Mutating an antibody Fv against an archaeal dUTPase

The target was deoxyuridine 5'-triphosphate nucleotidohydrolase from Candidatus Bathyarchaeota archaeon, an enzyme that hydrolyzes dUTP. Its binding site consisted mostly of strands and loops, with aromatic and aliphatic patches among charged side chains.

Target sequence: MIWSGEEVMKWIKSLLGSRIIPQPNGIDLTVAEIYTFASSGKISINSRKLPKYRKLEGTEWHLPPGGYLVRYGEWIKIPPNAVGLVLPRSSLLRMGAMLYTALWDSGYEGRGIGLLHVINPNGIFLEKGTRIAQIIFVSARSEKLYEGMWKGEGTSSS

Starting Fv: VH: QVQLVQSGAEVKKPGSSVKVSCKASGGDFEEAYFSWVRQAPGQGLEWMGGISLQFGEPNYAQKFQGRVTITADESTSTAYMELSSLRSEDTAVYYCARYEIGDFGWSYFPVWGQGTMVTVSS VL: QSVLTQPPSVSGAPGQRVTISCTGGNSDNREISSMHWYQQLPGAAPKLLIYGKGLRPSGVPDRFSGSQSGTSASLAITGLQADDEADYYCQSKDLLNEYQFFGGGTQLTVL

Numbering is sequential along each chain, and "the parent" means the best design so far. All structures and outcomes here were model predictions, so experiments might disagree.

Initially, heavy-chain CDR-H2 lay against target Tyr35, Leu50 and Tyr53, while heavy-chain glutamates paired with target Arg48, Lys49 and Lys52. CDR-H3 and CDR-L1 met at target Glu109, and CDR-L3 rested on target Trp75.

The first candidate combined heavy-chain Leu53→Thr/Trp106→His with light-chain Arg30→Pro, and predicted affinity fell. The complex could not be modelled with confidence. Heavy-chain Trp106 in CDR-H3 had packed against target Gly107 and Glu109, hydrogen bonding to the latter, while the other two positions had little or no contact. Histidine may have covered too little surface, though proline could also have disturbed CDR-L1.

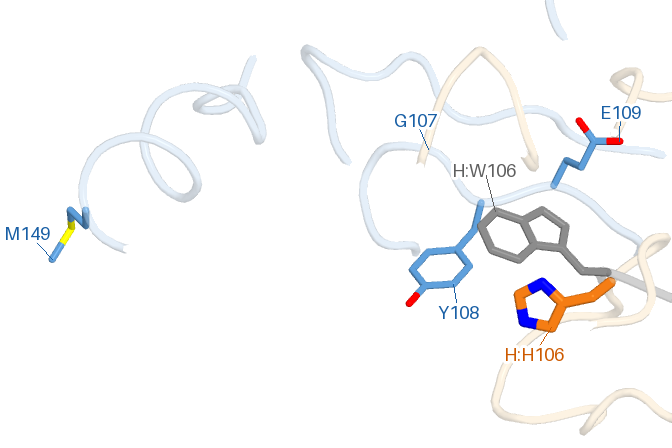
Heavy-chain Trp106→His near target Gly107, Tyr108 and Glu109, with the old side chain gray, the new one orange and target residues blue. Dashes in these pictures mark polar contacts in a single prediction; the description keeps to bonds found in a majority of the models.

Versus the parent, heavy-chain Asp28→Asn/Gln54→Leu with light-chain Ile32→Leu was predicted to be the stronger binder. In CDR-H1, Asn28 hydrogen bonded to the backbone of target Arg48, which aspartate had only grazed. In CDR-H2, Leu54 gave up glutamine's hydrogen bond to target Tyr53 but still packed against it and target Leu50, a plausible home for a hydrophobic side chain. Light-chain Leu32 kept the backbone bond to target Lys77. The Fv shifted, reaching target Lys13 and Leu145 but losing the salt bridge from light-chain Glu98 to target Arg111. This became the parent, with no mutation individually creditable.

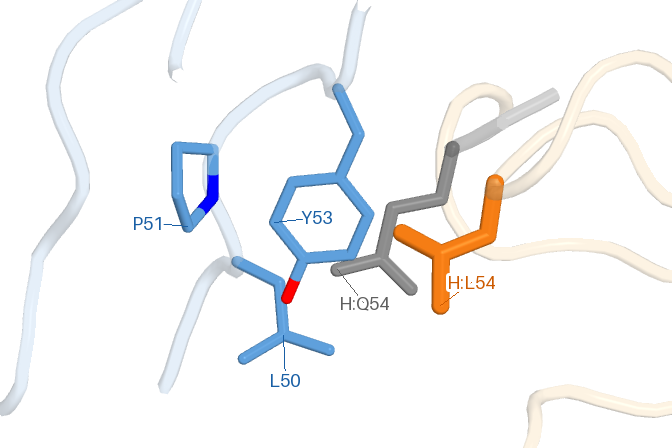
Heavy-chain Gln54→Leu beside target Leu50, Pro51 and Tyr53.

Incorporating heavy-chain Phe104→Arg/Tyr108→Lys and light-chain Pro57→Thr was expected to reduce affinity. Heavy-chain Phe104 in CDR-H3 had packed on target Asp105 and made a backbone-to-backbone hydrogen bond with target Glu109. In the shifted complex, arginine only brushed target Asp105 and Tyr108, forming no salt bridge. Heavy-chain Lys108 lost tyrosine's faint contact with target Trp150, and light-chain position 57 stayed off the target. Looser CDR-H3 contact was a likely cause.

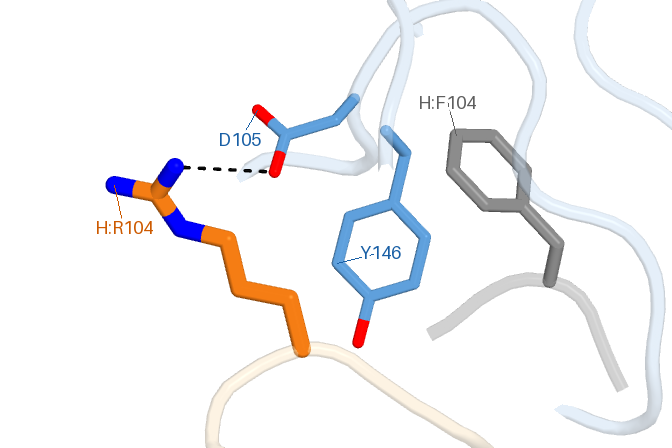
Heavy-chain Phe104→Arg near target Asp105 and Tyr146, with the old binder superimposed on the new pose.

Predicted affinity after heavy-chain Phe55→Asp/Trp106→Tyr and light-chain Ser58→Tyr dropped sharply, and no reliable binding mode emerged. Heavy-chain Phe55 in CDR-H2 had nestled among target Tyr35, Tyr53, Arg71 and Ile113, where a small, charged aspartate would probably be a poor substitute for a ring. Replacing heavy-chain Trp106 also put its contacts with target Gly107 and Glu109 at risk. Light-chain Ser58 had made no lasting contact.

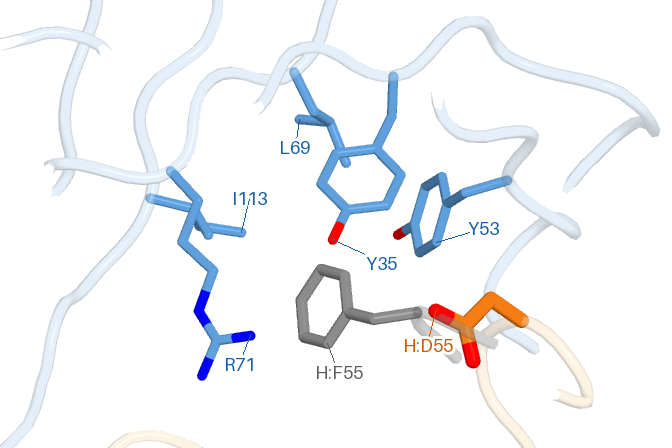
Heavy-chain Phe55→Asp among target Tyr35, Tyr53, Leu69, Arg71 and Ile113.

Against the parent, light-chain Leu32→Pro/Ser58→Val/Leu96→Met was modelled as the weaker binder. In CDR-L3, Leu96 had packed on target Lys13, Leu15 and Trp75, whereas methionine reached only Lys13. Pro32 preserved the backbone bond to target Lys77, and Val58 remained out of contact. As the Fv moved, light-chain Asp28 gained a salt bridge to target Lys13, but light-chain Glu31 lost its own to target Lys77. The new contacts apparently did not cover the losses.

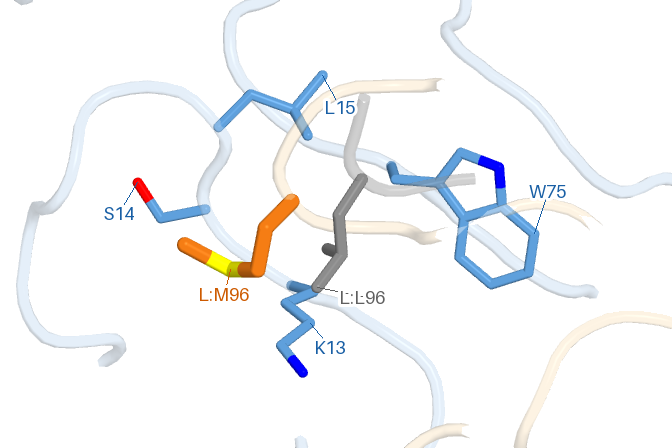
Light-chain Leu96→Met beside target Lys13, Ser14, Leu15 and Trp75.

Introducing light-chain Leu32→Arg/Leu96→Met was predicted to cut affinity greatly. The model could not place the Fv confidently. Since the previous candidate had carried the same methionine and still docked, suspicion fell on Arg32 in CDR-L1. That position's backbone had bonded to target Lys77, so a nearby positive charge may have been unwelcome.

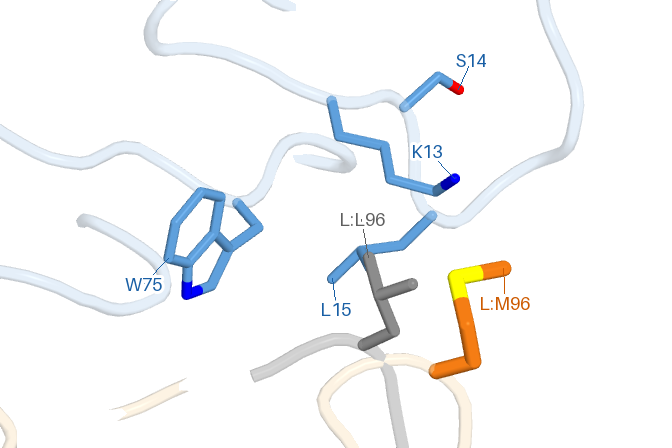
Light-chain Leu96→Met with target Lys13, Leu15 and Trp75.

Computed affinity after heavy-chain Leu53→Arg/Phe104→Arg and light-chain Ser27→Tyr was far lower, again without a dependable pose. Heavy-chain Phe104 had engaged target Asp105 and Glu109, light-chain Ser27 had made a backbone hydrogen bond with target Lys13, and heavy-chain Leu53 had no stable contact. Arg104 had docked earlier, so the other two bulky replacements may have added to the damage.

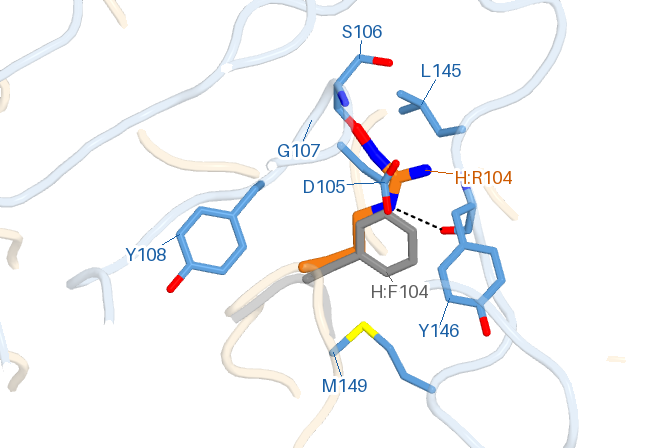
Heavy-chain Phe104→Arg near target Asp105, Ser106, Gly107 and Tyr108.

Compared with the parent, heavy-chain Phe55→Tyr with light-chain Ser34→Thr/Leu95→Ile was predicted to bind more tightly. Heavy-chain Tyr55 kept a ring against target Tyr35, Tyr53 and Arg71, though no longer Ile113. In CDR-L1, Thr34 retained serine's hydroxyl and its backbone and side-chain bonds to target Glu109. In CDR-L3, Ile95 stayed on target Trp75 and traded target Lys77 for Lys13. The pose shifted, bringing light-chain Leu55 onto target Leu145 and breaking the CDR-L1 backbone bonds to target Lys13 and Lys77. These conservative swaps may have refined the fit, and all were carried forward.

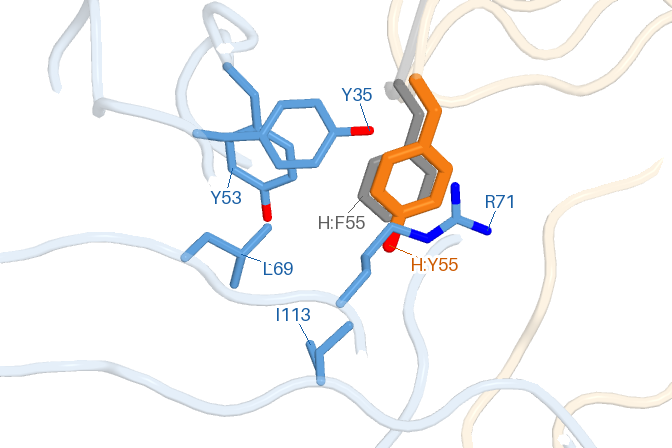
Heavy-chain Phe55→Tyr among target Tyr35, Tyr53, Leu69, Arg71 and Ile113.

Adding heavy-chain Pro58→Ile/Phe104→Lys was expected to boost affinity. In the parent, Phe104 had packed on target Tyr108 and Trp150. Lysine kept the Trp150 contact and the backbone bond to target Glu109, and gained a hydrogen bond to the backbone of target Ser106. Its hydrocarbon stem and polar tip seemed to suit this spot, although arginine had not succeeded in earlier combinations. Ile58 stayed off the target but could have influenced CDR-H2. Light-chain Leu55 and Ile95 released target Leu145 and Lys13, respectively. This candidate became the parent.

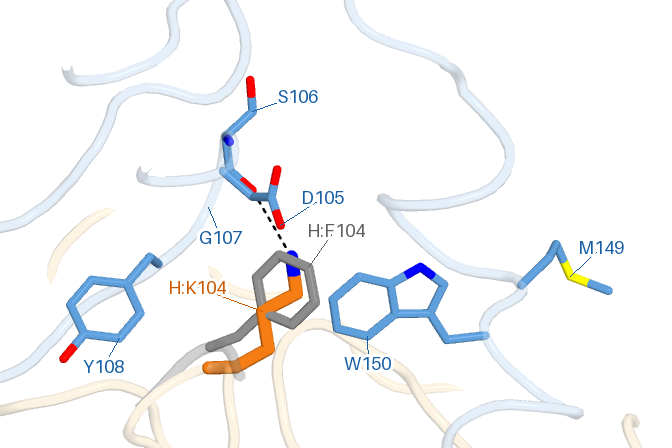
Heavy-chain Phe104→Lys near target Asp105, Ser106, Tyr108 and Trp150.

Predicted affinity after heavy-chain Ser107→Thr and light-chain Ser33→Gln/Leu96→Ser declined. Light-chain Gln33 packed on target Trp75 and Glu109, which serine had scarcely reached, and bonded to the Glu109 backbone. Light-chain Ser96 replaced leucine's packing on target Lys13 with a hydrogen bond. In the shifted pose, heavy-chain Thr107 remained out of contact and Trp106 gained a bond to target Glu109. The contacts did not readily explain the result, though losing leucine's nonpolar surface may have mattered.

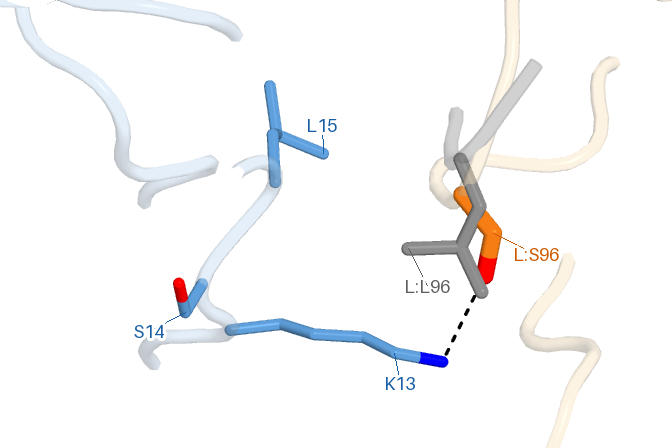
Light-chain Leu96→Ser beside target Lys13, Ser14 and Leu15.

Relative to the parent, heavy-chain Tyr108→Lys with light-chain Glu31→Tyr/Tyr99→Ser was the weaker binder in the model. Light-chain Glu31 in CDR-L1 had formed salt bridges with target Lys13 and Lys77, and neutral tyrosine held neither. Heavy-chain Lys108 merely grazed target Glu109, and light-chain position 99 remained out of contact. The Fv moved, pairing heavy-chain Lys104 with target Asp105 but losing the packing of heavy-chain Trp106 and light-chain Leu96.

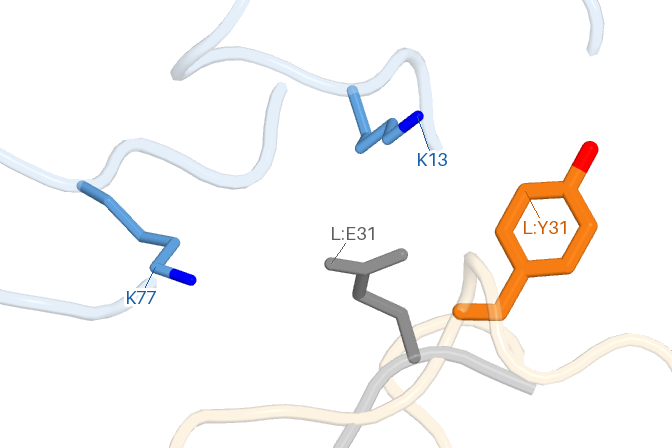
Light-chain Glu31→Tyr near target Lys13 and Lys77.

Incorporating light-chain Glu31→Tyr/Leu55→Asn was also predicted to lower affinity. The salt bridges vanished again, with tyrosine only skimming target Trp75 and Lys77. Position 55 in CDR-L2 had no lasting contact before or after. Extra packing by light-chain Ser33 and Ile95 in the altered pose apparently could not compensate. Together, the two Tyr31 candidates suggested that the target's lysines favored an acidic partner.

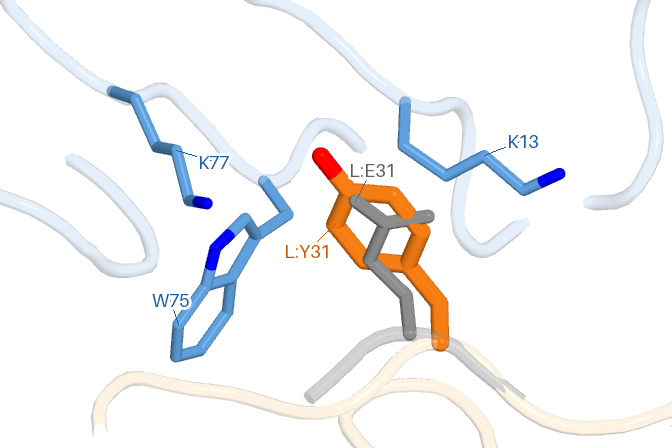
Light-chain Glu31→Tyr near target Lys13, Trp75 and Lys77.

Modelled affinity after heavy-chain Leu54→Phe/Trp106→Phe and light-chain Glu98→Asp fell steeply. Both phenylalanines kept their predecessors' partners, target Leu50 and Tyr53 for position 54 and target Glu109 for position 106. Light-chain position 98 stayed off the target. However, the pose shifted and heavy-chain Tyr55 lost target Tyr53. Phe54 may have crowded its neighbor, but the contacts hardly accounted for so large a drop.

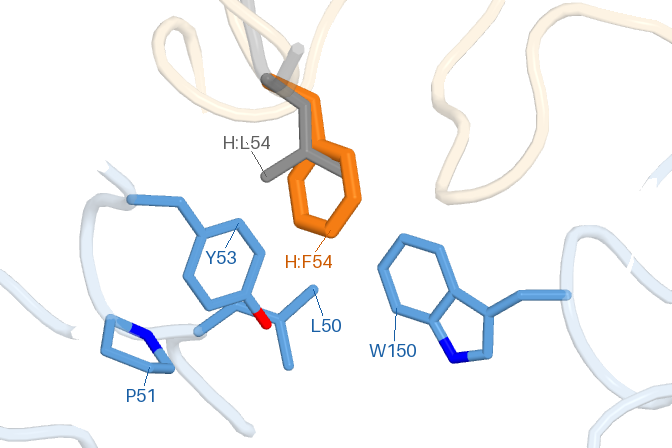
Heavy-chain Leu54→Phe near target Leu50, Pro51, Tyr53 and Trp150.

Versus the parent, heavy-chain Glu31→Asn/Asp103→Ser was predicted to be about an equally good binder. In CDR-H1, Asn31 reproduced glutamate's packing and hydrogen bond to the backbone of target Leu50. In CDR-H3, Ser103 only brushed target Tyr108, as aspartate had. Neither charge appeared essential, and the parent was kept.

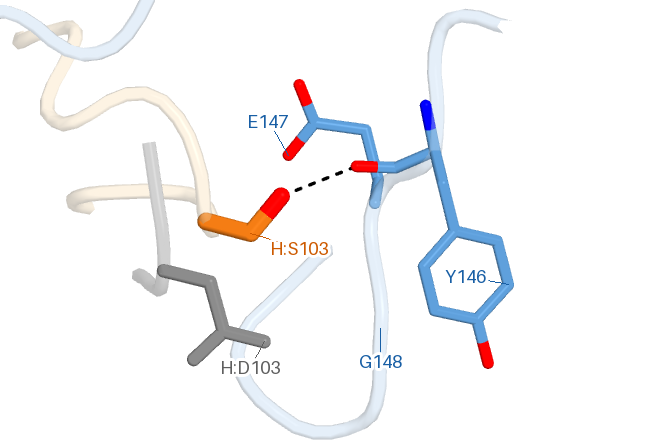
Heavy-chain Asp103→Ser near target Tyr146, Glu147 and Gly148.

The best design carried heavy-chain Asp28→Asn/Gln54→Leu/Phe55→Tyr/Pro58→Ile/Phe104→Lys and light-chain Ile32→Leu/Ser34→Thr/Leu95→Ile. It was predicted to bind far better than the starting Fv, through a confidently modelled interface.

Final Fv: VH: QVQLVQSGAEVKKPGSSVKVSCKASGGNFEEAYFSWVRQAPGQGLEWMGGISLLYGEINYAQKFQGRVTITADESTSTAYMELSSLRSEDTAVYYCARYEIGDKGWSYFPVWGQGTMVTVSS VL: QSVLTQPPSVSGAPGQRVTISCTGGNSDNRELSTMHWYQQLPGAAPKLLIYGKGLRPSGVPDRFSGSQSGTSASLAITGLQADDEADYYCQSKDILNEYQFFGGGTQLTVL

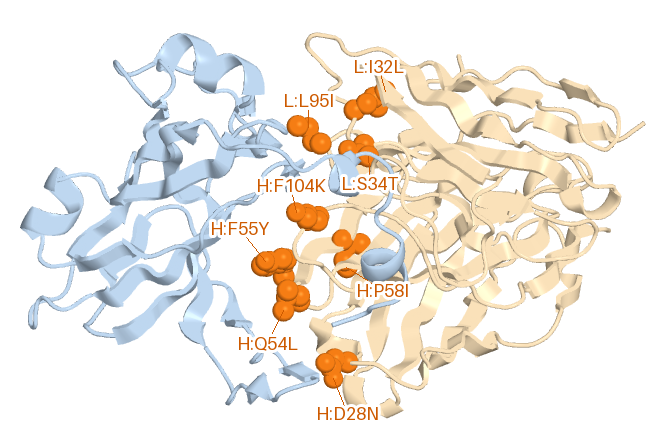
The whole final complex, with the target pale blue, the binder pale orange and side chains that differ from the start as orange spheres.

On the heavy chain, the predictions favored leucine at 54 and an aromatic ring at 55 against target Leu50, Tyr53, Tyr35 and Arg71. They also favored Lys104 beside target Ser106 and Trp150, Trp106 on target Glu109, and hydrogen-bonding side chains at 28 and 31 for the backbone of target Arg48 and Leu50. Heavy-chain Glu57 and Glu74 supplied salt bridges to target Arg71 and Lys52.

On the light chain, they favored an acid at 31 for target Lys13 and Lys77, a small hydroxyl side chain at 34 for target Glu109, and branched aliphatics at 95 and 96 against target Trp75 and Lys13, with light-chain Lys93 also resting on Trp75.

Because mutations came in groups, the warnings remained inferences. The predictions argued against replacing heavy-chain Trp106 or light-chain Glu31 and Leu96, against phenylalanine at heavy-chain 54 or aspartate at 55, and against arginine at heavy-chain 104 or light-chain 32.